The binder covers a surface where a helix of small and nonpolar residues runs beside a loop, with acidic side chains around the edges. This surface belongs to a Roadblock/LAMTOR2 domain-containing protein from Zetaproteobacteria.

Target sequence: MDKYKKACRDELEQLVAREANLNAALLCSVDGLPVAYAASVDIEADAIAAMCSSMLSLGDALAIQGGDDEECIQVVTQSRGHTVALIHAGTDMLLALMGSSELKLGMLLGHARKEVEIIIDLMSKSEQEKQQIEESKPATQKQPALLEELVKRVMQEAQNR

The starting design is a 65-residue minibinder with three helices, the second of which supplies most of the contacts.

Starting sequence: MKTIREEAEELRRLVAGWTRSERKAAFLAFNLDYLNRRFGIESPAFQSLLRAARERYREIARRRA

The two are predicted to dock like this:
């Protein structure tokens, strides 16, 4: 757990350092808890995470009211000095980027989408390492066997008559 | 005195078997309640949203009891 948080924080720090008009990048759970963040200014991470989670959840609800069968793609707020982009980062996380108004919205959203891909990759690599440690025996990959497992159950049912 | 993280963890445990939609409703109510406590938000629109979120959470909890 701590390895993936550190890797995500290091990645977010590199992003904020690389892009002068990005003031903050926050990875948090959809439940409203900060997981990792980087900011060039002081931020109240717990409060911002709660705000971002609430706004994205309401955005999802609005999409359903509009007739969609999926969660919303993104929530954007624009104020005089800042633009904030909120997007889902997998099923359980969200990414928030806060940029100055000098950064064009399309560039902010492009940064957000690229960063989500990186974050999801970091999280999946950490999960693979955790699974390999828990299964220190010679564990074999199982997911190609989903179809084979279904076939086996059908054959078993035919036998039990 | 429980921290906000401790409160969030207790809620996560309580709603662990809930659907994704139900968990989002629970944590919306939780987070709006936290923001209200932290900042003393007086906006009538916010208070109406908080009230609605609390009622939604209570409805789900009653149904599951």
């Amino acid at each position: 757990m701590d390895k993936y948080k550190k890797a995500c924080r290091d990645e977010l720090e590199q992003l904020v350092a690389r892009e002068a008009n990005l003031n903050a990048a926050l990875l948090c759970s959809v439940d409203g808890l900060p997981v990792a963040y980087a900011a060039s200014v002081d931020i109240e991470a717990d409060a911002i995470a709660a705000m971002c989670s609430s706004m994205l959840s309401l955005g999802d609800a609005l999409a359903i009211q509009g007739g969609d069968d999926e969660e919303c793609i993104q929530v954007v707020t624009q104020s005089r000095g800042h633009t904030v982009a909120l997007i889902h980062a997998g099923t359980d996380m969200l990414l928030a980027l806060m940029g100055s108004s000098e950064l064009k919205l399309g560039m902010l959203l492009g940064h957000a989408r690229k960063e989500v891909e990186i974050i999801i990759d970091l999280m999946s690599k950490s999960e693979q390492e955790k699974q390999q440690i828990e299964e220190s025996k010679p564990a074999t990959q199982k997911q190609p066997a989903l179809l084979e497992e279904l076939v086996k159950r059908v054959m078993q049912e035919a036998q039990n008559r | 005195m429980k921290t906000i993280r401790e409160e969030a963890e207790e809620l996560r445990r309580l709603v662990a078997g809930w659907t994704r939609s139900e968990r989002k409703a629970a944590f919306l109510a939780f987070n709006l309640d936290y923001l209200n406590r932290r900042f003393g938000i007086e906006s009538p629109a916010f208070q109406s949203l908080l009230r609605a979120a609390r009622e939604r959470y209570r409805e789900i909890a009653r149904r599951r009891a």

Each design mutates the current lead, the best binder so far, and is compared with it. All structures and outcomes here are computed predictions, and none has been checked at the bench.

## Design 1: position 31

With N to V at position 31, predicted affinity falls sharply. The binder's N31 hydrogen bonds to the backbone of target D31 and rests against target A50. Valine's side chain cannot make that bond, a likely reason the variant has no reliable pose.

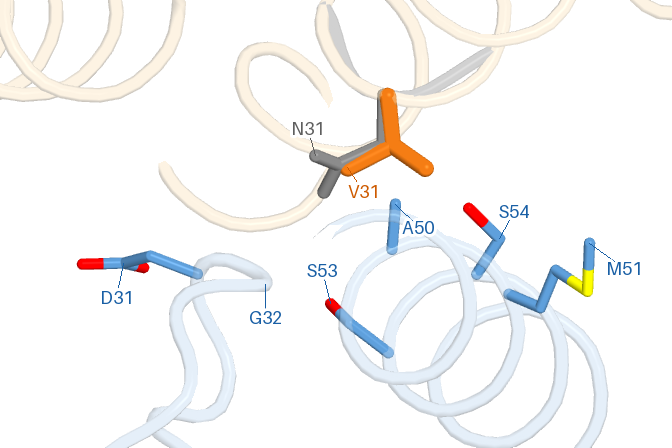
N to V at position 31 on the earlier pose, with the old side chain gray, the new one orange and target residues, including D31 and A50, blue. These views use one predicted model apiece and draw its polar contacts as dashes; only those that persist from model to model count as bonds in the text.

## Design 2: positions 28 and 39

L to Y at position 28 and F to L at position 39 send predicted affinity down. In the current lead, L28 touches target S54 and L58, while F39 meets target A47 and M51. The variant's placement is uncertain. Tyrosine may crowd one site, or leucine underfill the other.

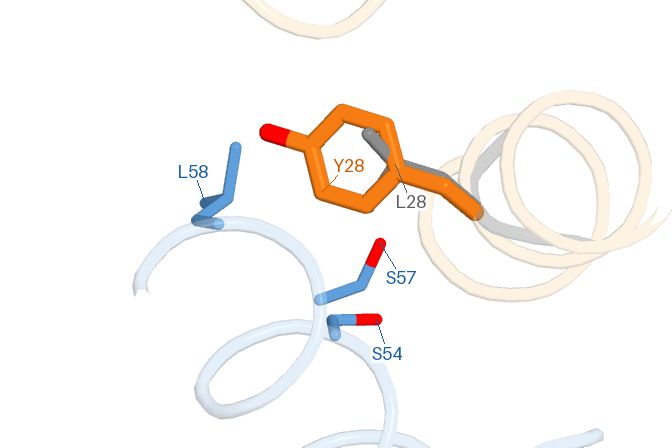
L to Y at position 28 on the earlier pose, near target S54, S57 and L58.

## Design 3: position 28

L to R at position 28 is predicted to be highly unfavorable for binding. No convincing complex emerges, plausibly because a long, charged side chain is a poor substitute for leucine against target S54 and the nonpolar L58.

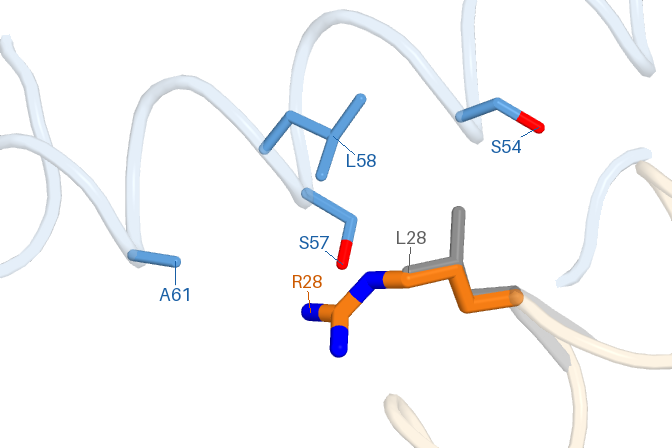
L to R at position 28 on the earlier pose, near target S54, L58 and A61.

## Design 4: positions 4 and 27

Once I to Y at position 4 and F to N at position 27 are made, the modelled interaction is undermined. The binder's I4 only grazes target D46, and its F27 lies against target D31. Without a dependable pose, neither mutation can be singled out.

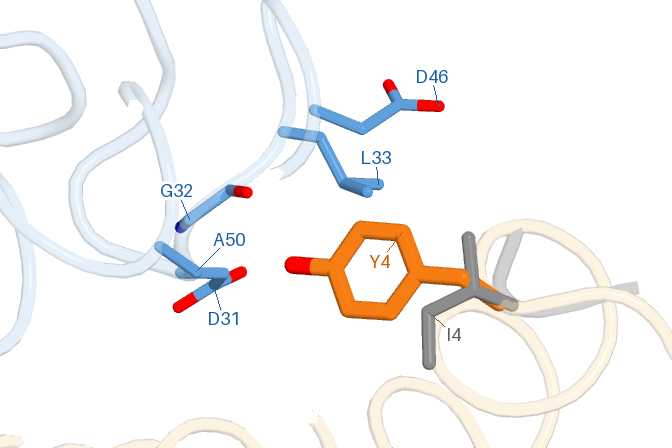
I to Y at position 4 on the earlier pose, near target G32, L33 and D46.

## Design 5: positions 27 and 34

For the variant with F to G at position 27 and Y to F at position 34, expected affinity falls steeply. The original rings contact target D31 and A50, respectively, and the new arrangement is unresolved. Glycine may loosen the second helix, though losing the tyrosine hydroxyl could also matter.

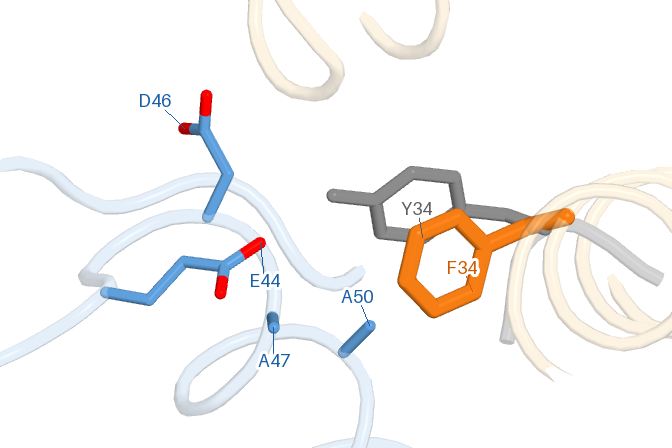
Y to F at position 34 on the earlier pose, near target D46, A47 and A50.

## Design 6: positions 5 and 35

R to Y at position 5 and L to M at position 35 bring computed affinity down. The binder's R5 touches target L33 and forms a salt bridge with target D46, while its L35 covers target A50 and M51. Losing the charge may hurt, but the pose is too uncertain to tell.

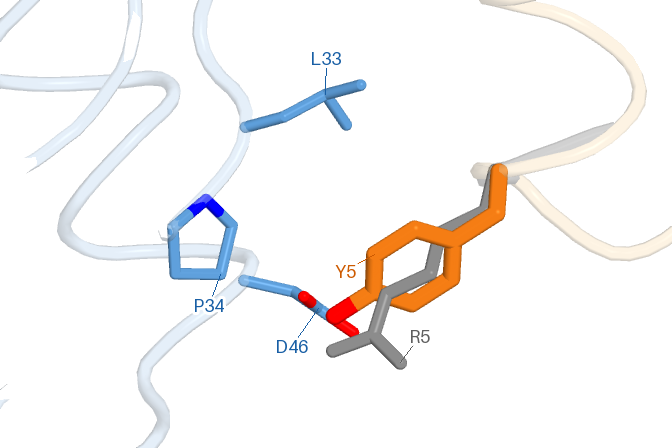
R to Y at position 5 on the earlier pose, near target L33, P34 and D46.

## Design 7: positions 8 and 20

Together, A to M at position 8 and R to I at position 20 are about neutral for predicted binding. M8 keeps alanine's contact with target L33 and also reaches target D31. I20 gives up arginine's salt bridge to target E71 and hydrogen bond to the backbone of target T91. The pose shifts, and binder K24 loses its bridge to E71 too. Gains and losses may cancel, and neither mutation is kept.

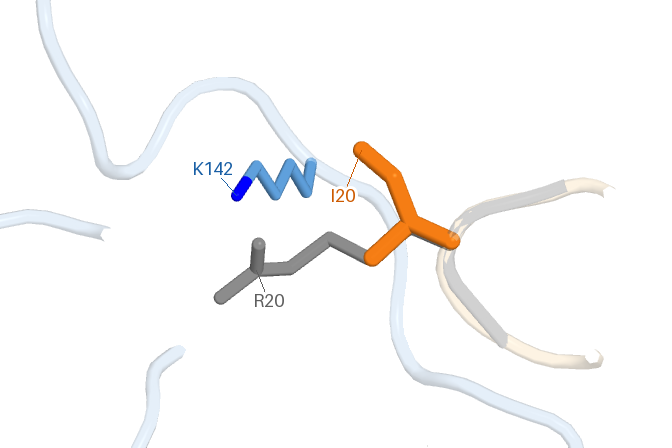
R to I at position 20, with the old binder overlaid on the new pose near target K142.

## Design 8: positions 31 and 34

After N to W at position 31 and Y to L at position 34, the predicted interaction is severely weakened. Both original residues touch target A50, and N31 also bonds to the backbone of target D31. The variant finds no clear placement. Tryptophan may be too bulky here, although its effect cannot be separated from leucine's.

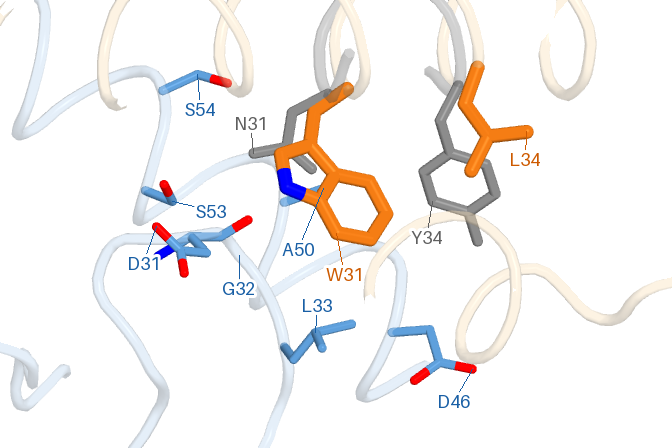
N to W at position 31 and Y to L at position 34 on the earlier pose, near target D31, D46 and A50.

## Design 9: positions 28 and 39

With L to N at position 28 and F to Y at position 39, modelled affinity drops far below the current lead's. Both mutations add polarity where the binder meets nonpolar side chains, at target L58 and at target A47 and M51. That mismatch could explain why no trustworthy pose appears.

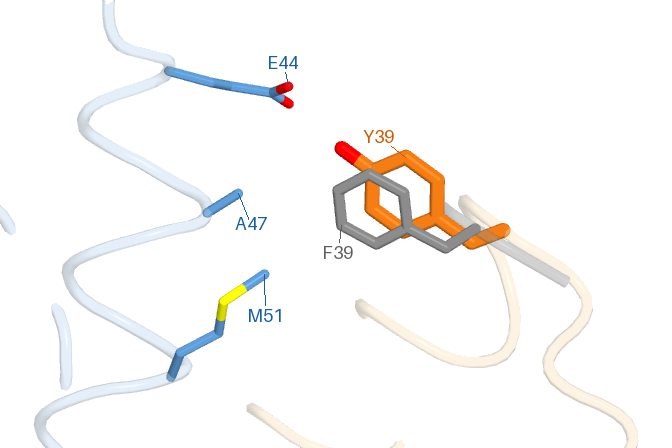
F to Y at position 39 on the earlier pose, near target E44, A47 and M51.

## Design 10: position 24

K to R at position 24 leaves predicted affinity roughly flat. Lysine bridges target D60 and E71, whereas arginine keeps D60 and leans on target S57. As the pose shifts, binder R5 gains packing against target D46, but R12 loses its salt bridge to target D31 and L28 leaves target L58. The trade appears even, and lysine stays.

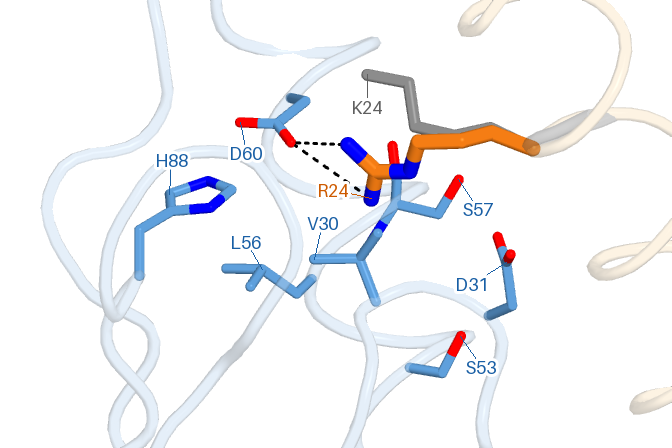
K to R at position 24, with the old binder overlaid on the new pose near target S57 and D60.

## Design 11: position 33

D to E at position 33 is essentially neutral for computed binding. Neither side chain makes lasting contact with the target. The pose moves and binder F30 meets target L150, with no evident benefit, so the starting design remains the current lead.

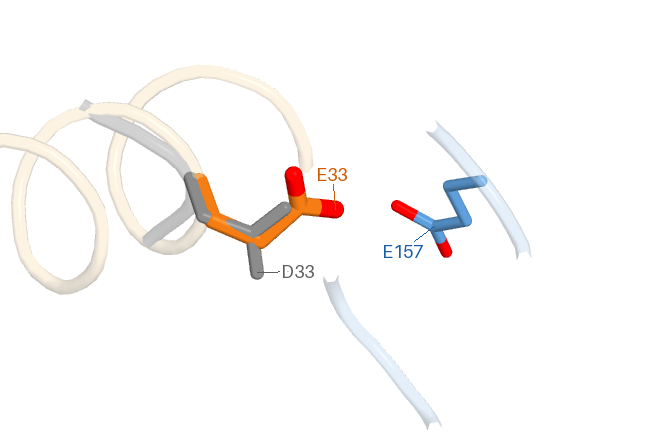
D to E at position 33, with the old binder overlaid on the new pose near target E157.

## Design 12: position 8

Once A to K at position 8 is made, the predicted interaction is strengthened. Alanine simply touches target L33. Lysine keeps that contact and adds hydrogen bonds to the backbone of target D31 and G32, while binder L35 picks up target A47. The gain probably comes from a side chain long enough to bring an amino group to the loop's carbonyls. This design becomes the current lead.

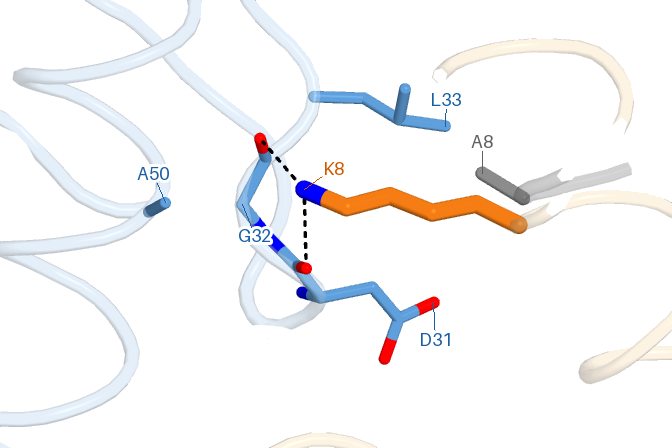
A to K at position 8, near target D31, G32 and L33.

## Design 13: position 27

For the variant with F to R at position 27, predicted affinity falls a long way. Arginine retains the contact with target D31, and both touches target V30 and hydrogen bonds to its backbone. The third helix also gains contacts with target M155 and A158. However, binder R20 loses a salt bridge to target D92, and binder Y34 and L35 lose target D46 and A47, respectively. Those losses may outweigh the additions.

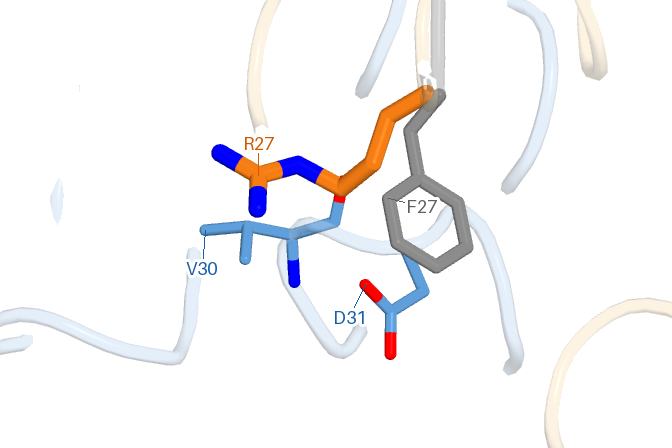
F to R at position 27, with the old binder overlaid on the new pose near target V30 and D31.

## Design 14: position 38

R to N at position 38 moves expected affinity down. Arginine forms a salt bridge with target E44, whereas the shorter, neutral asparagine finds no stable partner. The pose shifts, separating binder R20 from target D92 and binder F39 from target M51. The charge pair seems to help seat the helix.

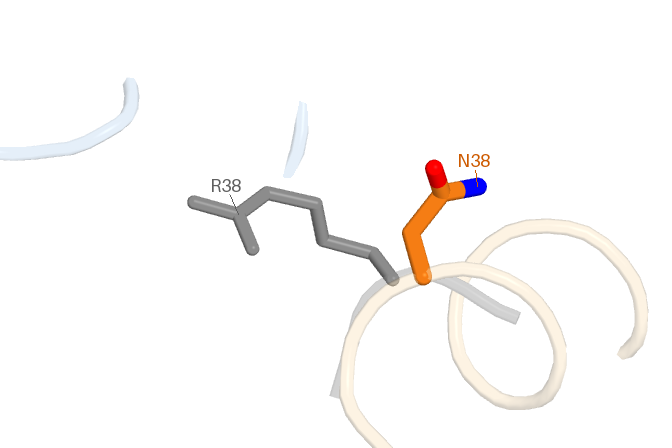
R to N at position 38, with the old binder overlaid on the new pose and no target residue close enough to draw.

## Design 15: position 27

F to M at position 27 is strongly unfavorable for modelled binding. Methionine touches target D31 just as phenylalanine does. Binder R20 and Y34 again lose target D92 and D46, yet binder R5 escapes the like charge of target K5 and bridges to D46, and the first helix gains packing. These mixed changes do not explain so large a drop.

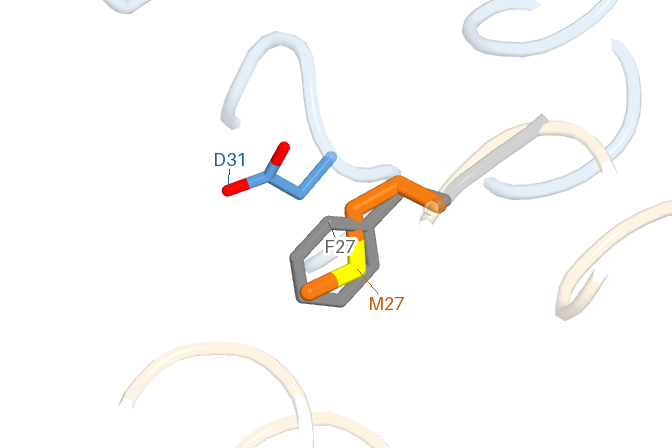
F to M at position 27, with the old binder overlaid on the new pose near target D31.

## Design 16: positions 4 and 27

Once I to Y at position 4 and F to A at position 27 are made, the predicted interaction is greatly strengthened. Where isoleucine only brushes target D46, tyrosine lies against target G32, L33 and D46 and hydrogen bonds to the G32 backbone. A27 still touches target D31. In the shifted pose, binder K8 loses its bond to G32 but packs against D31, and binder R12 reaches target L33.

Both mutations join K8 in the current lead, and they share the credit. Y4 also appears in design 4, alongside N27 and A8, so any benefit from it seems to depend on the residues that accompany it.

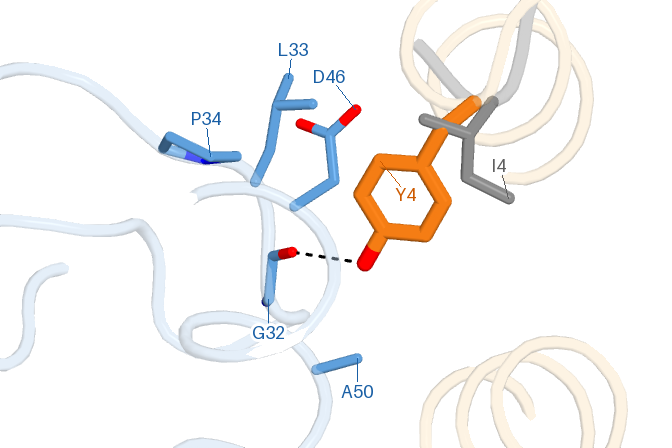
I to Y at position 4, with the old binder overlaid on the new pose near target G32, L33 and D46.

## Design 17: positions 7 and 31

With E to L at position 7 and N to F at position 31, computed affinity plunges. Binder E7 has no regular partner, but N31 now hydrogen bonds to target S53 as well as the D31 backbone. The variant cannot be placed reliably. Phenylalanine, which can make neither bond, is the likelier cause.

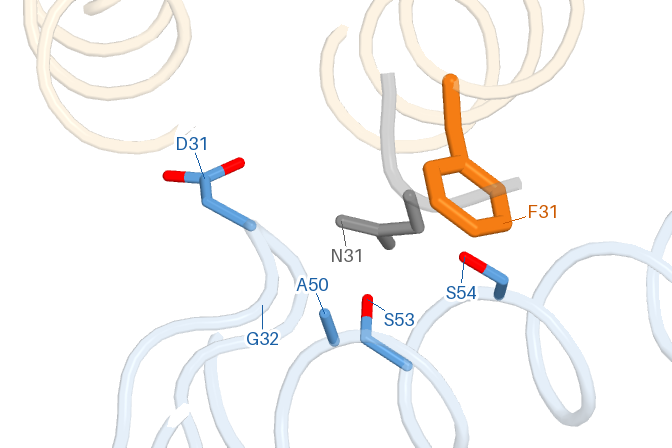
N to F at position 31, near target D31, A50 and S53.

## Design 18: positions 10 and 28

E to D at position 10 and L to G at position 28 push predicted affinity far down. Binder E10 makes no persistent contact, while L28 sits against target S54. No clear pose results, perhaps because glycine removes that packing and makes the helix more flexible.

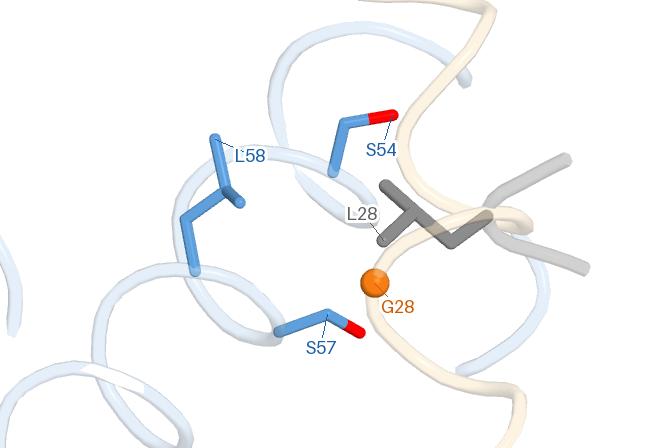
L to G at position 28 on the earlier pose, near target S54, S57 and L58.

## Design 19: position 24

K to D at position 24 is expected to be very unfavorable for binding. Lysine touches target V30 and bridges target D60 and E71. The variant's pose is unresolved, but aspartate would presumably repel both acids. This fits design 10, where arginine keeps the positive charge and is tolerated.

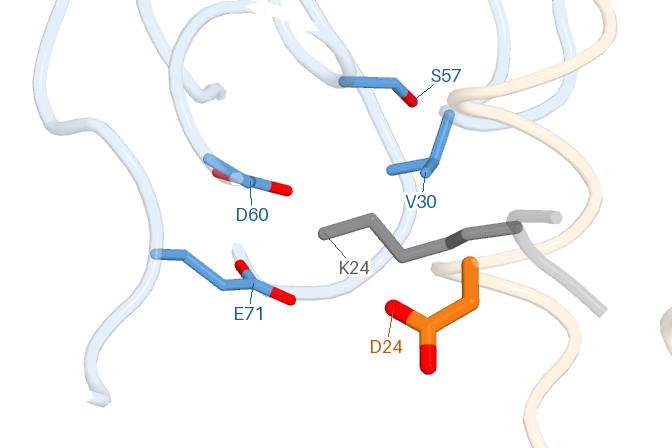
K to D at position 24 on the earlier pose, near target V30, D60 and E71.

## What the predictions favor

The best binder overall is design 16, which carries I to Y at position 4, A to K at position 8 and F to A at position 27. Its predicted binding is far better than the starting design's, and its interface is modelled with confidence.

Final sequence: MKTYREEKEELRRLVAGWTRSERKAAALAFNLDYLNRRFGIESPAFQSLLRAARERYREIARRRA

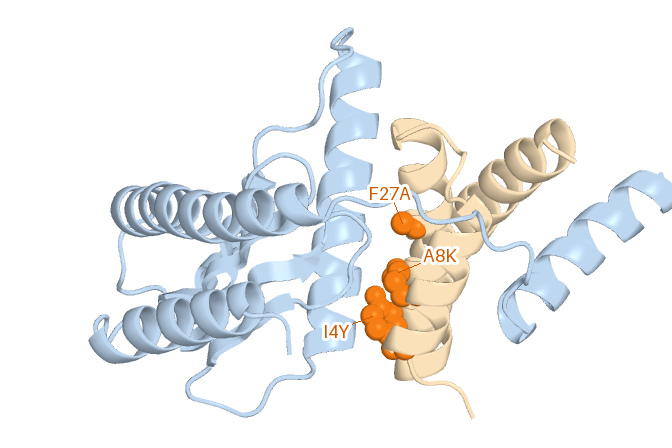
The whole final complex, with the target pale blue, the binder pale orange and side chains that differ from the start as orange spheres.

Against the target's D31 to L33 loop, the predictions favor side chains that can hydrogen bond to backbone: lysine at binder position 8, asparagine at 31, and tyrosine at 4 when accompanied by K8 and A27. Position 27 follows no simple size rule, since designs with glycine, asparagine, methionine or arginine there all fare worse than those they came from.

Along the target helix from A47 to L58, the favored binder keeps leucine at 28 and 35 and aromatic rings at 34 and 39, although only position 28 is tested alone. Facing the target's acids, it keeps positive charge: lysine or arginine at 24 for D60, and arginine at 38 for E44. Binder R20 also pairs with acids but appears more replaceable. The predictions argue against hydrophobic replacements for N31, a polar residue or glycine at 28, removing the charge at 38, and placing an acid at 24.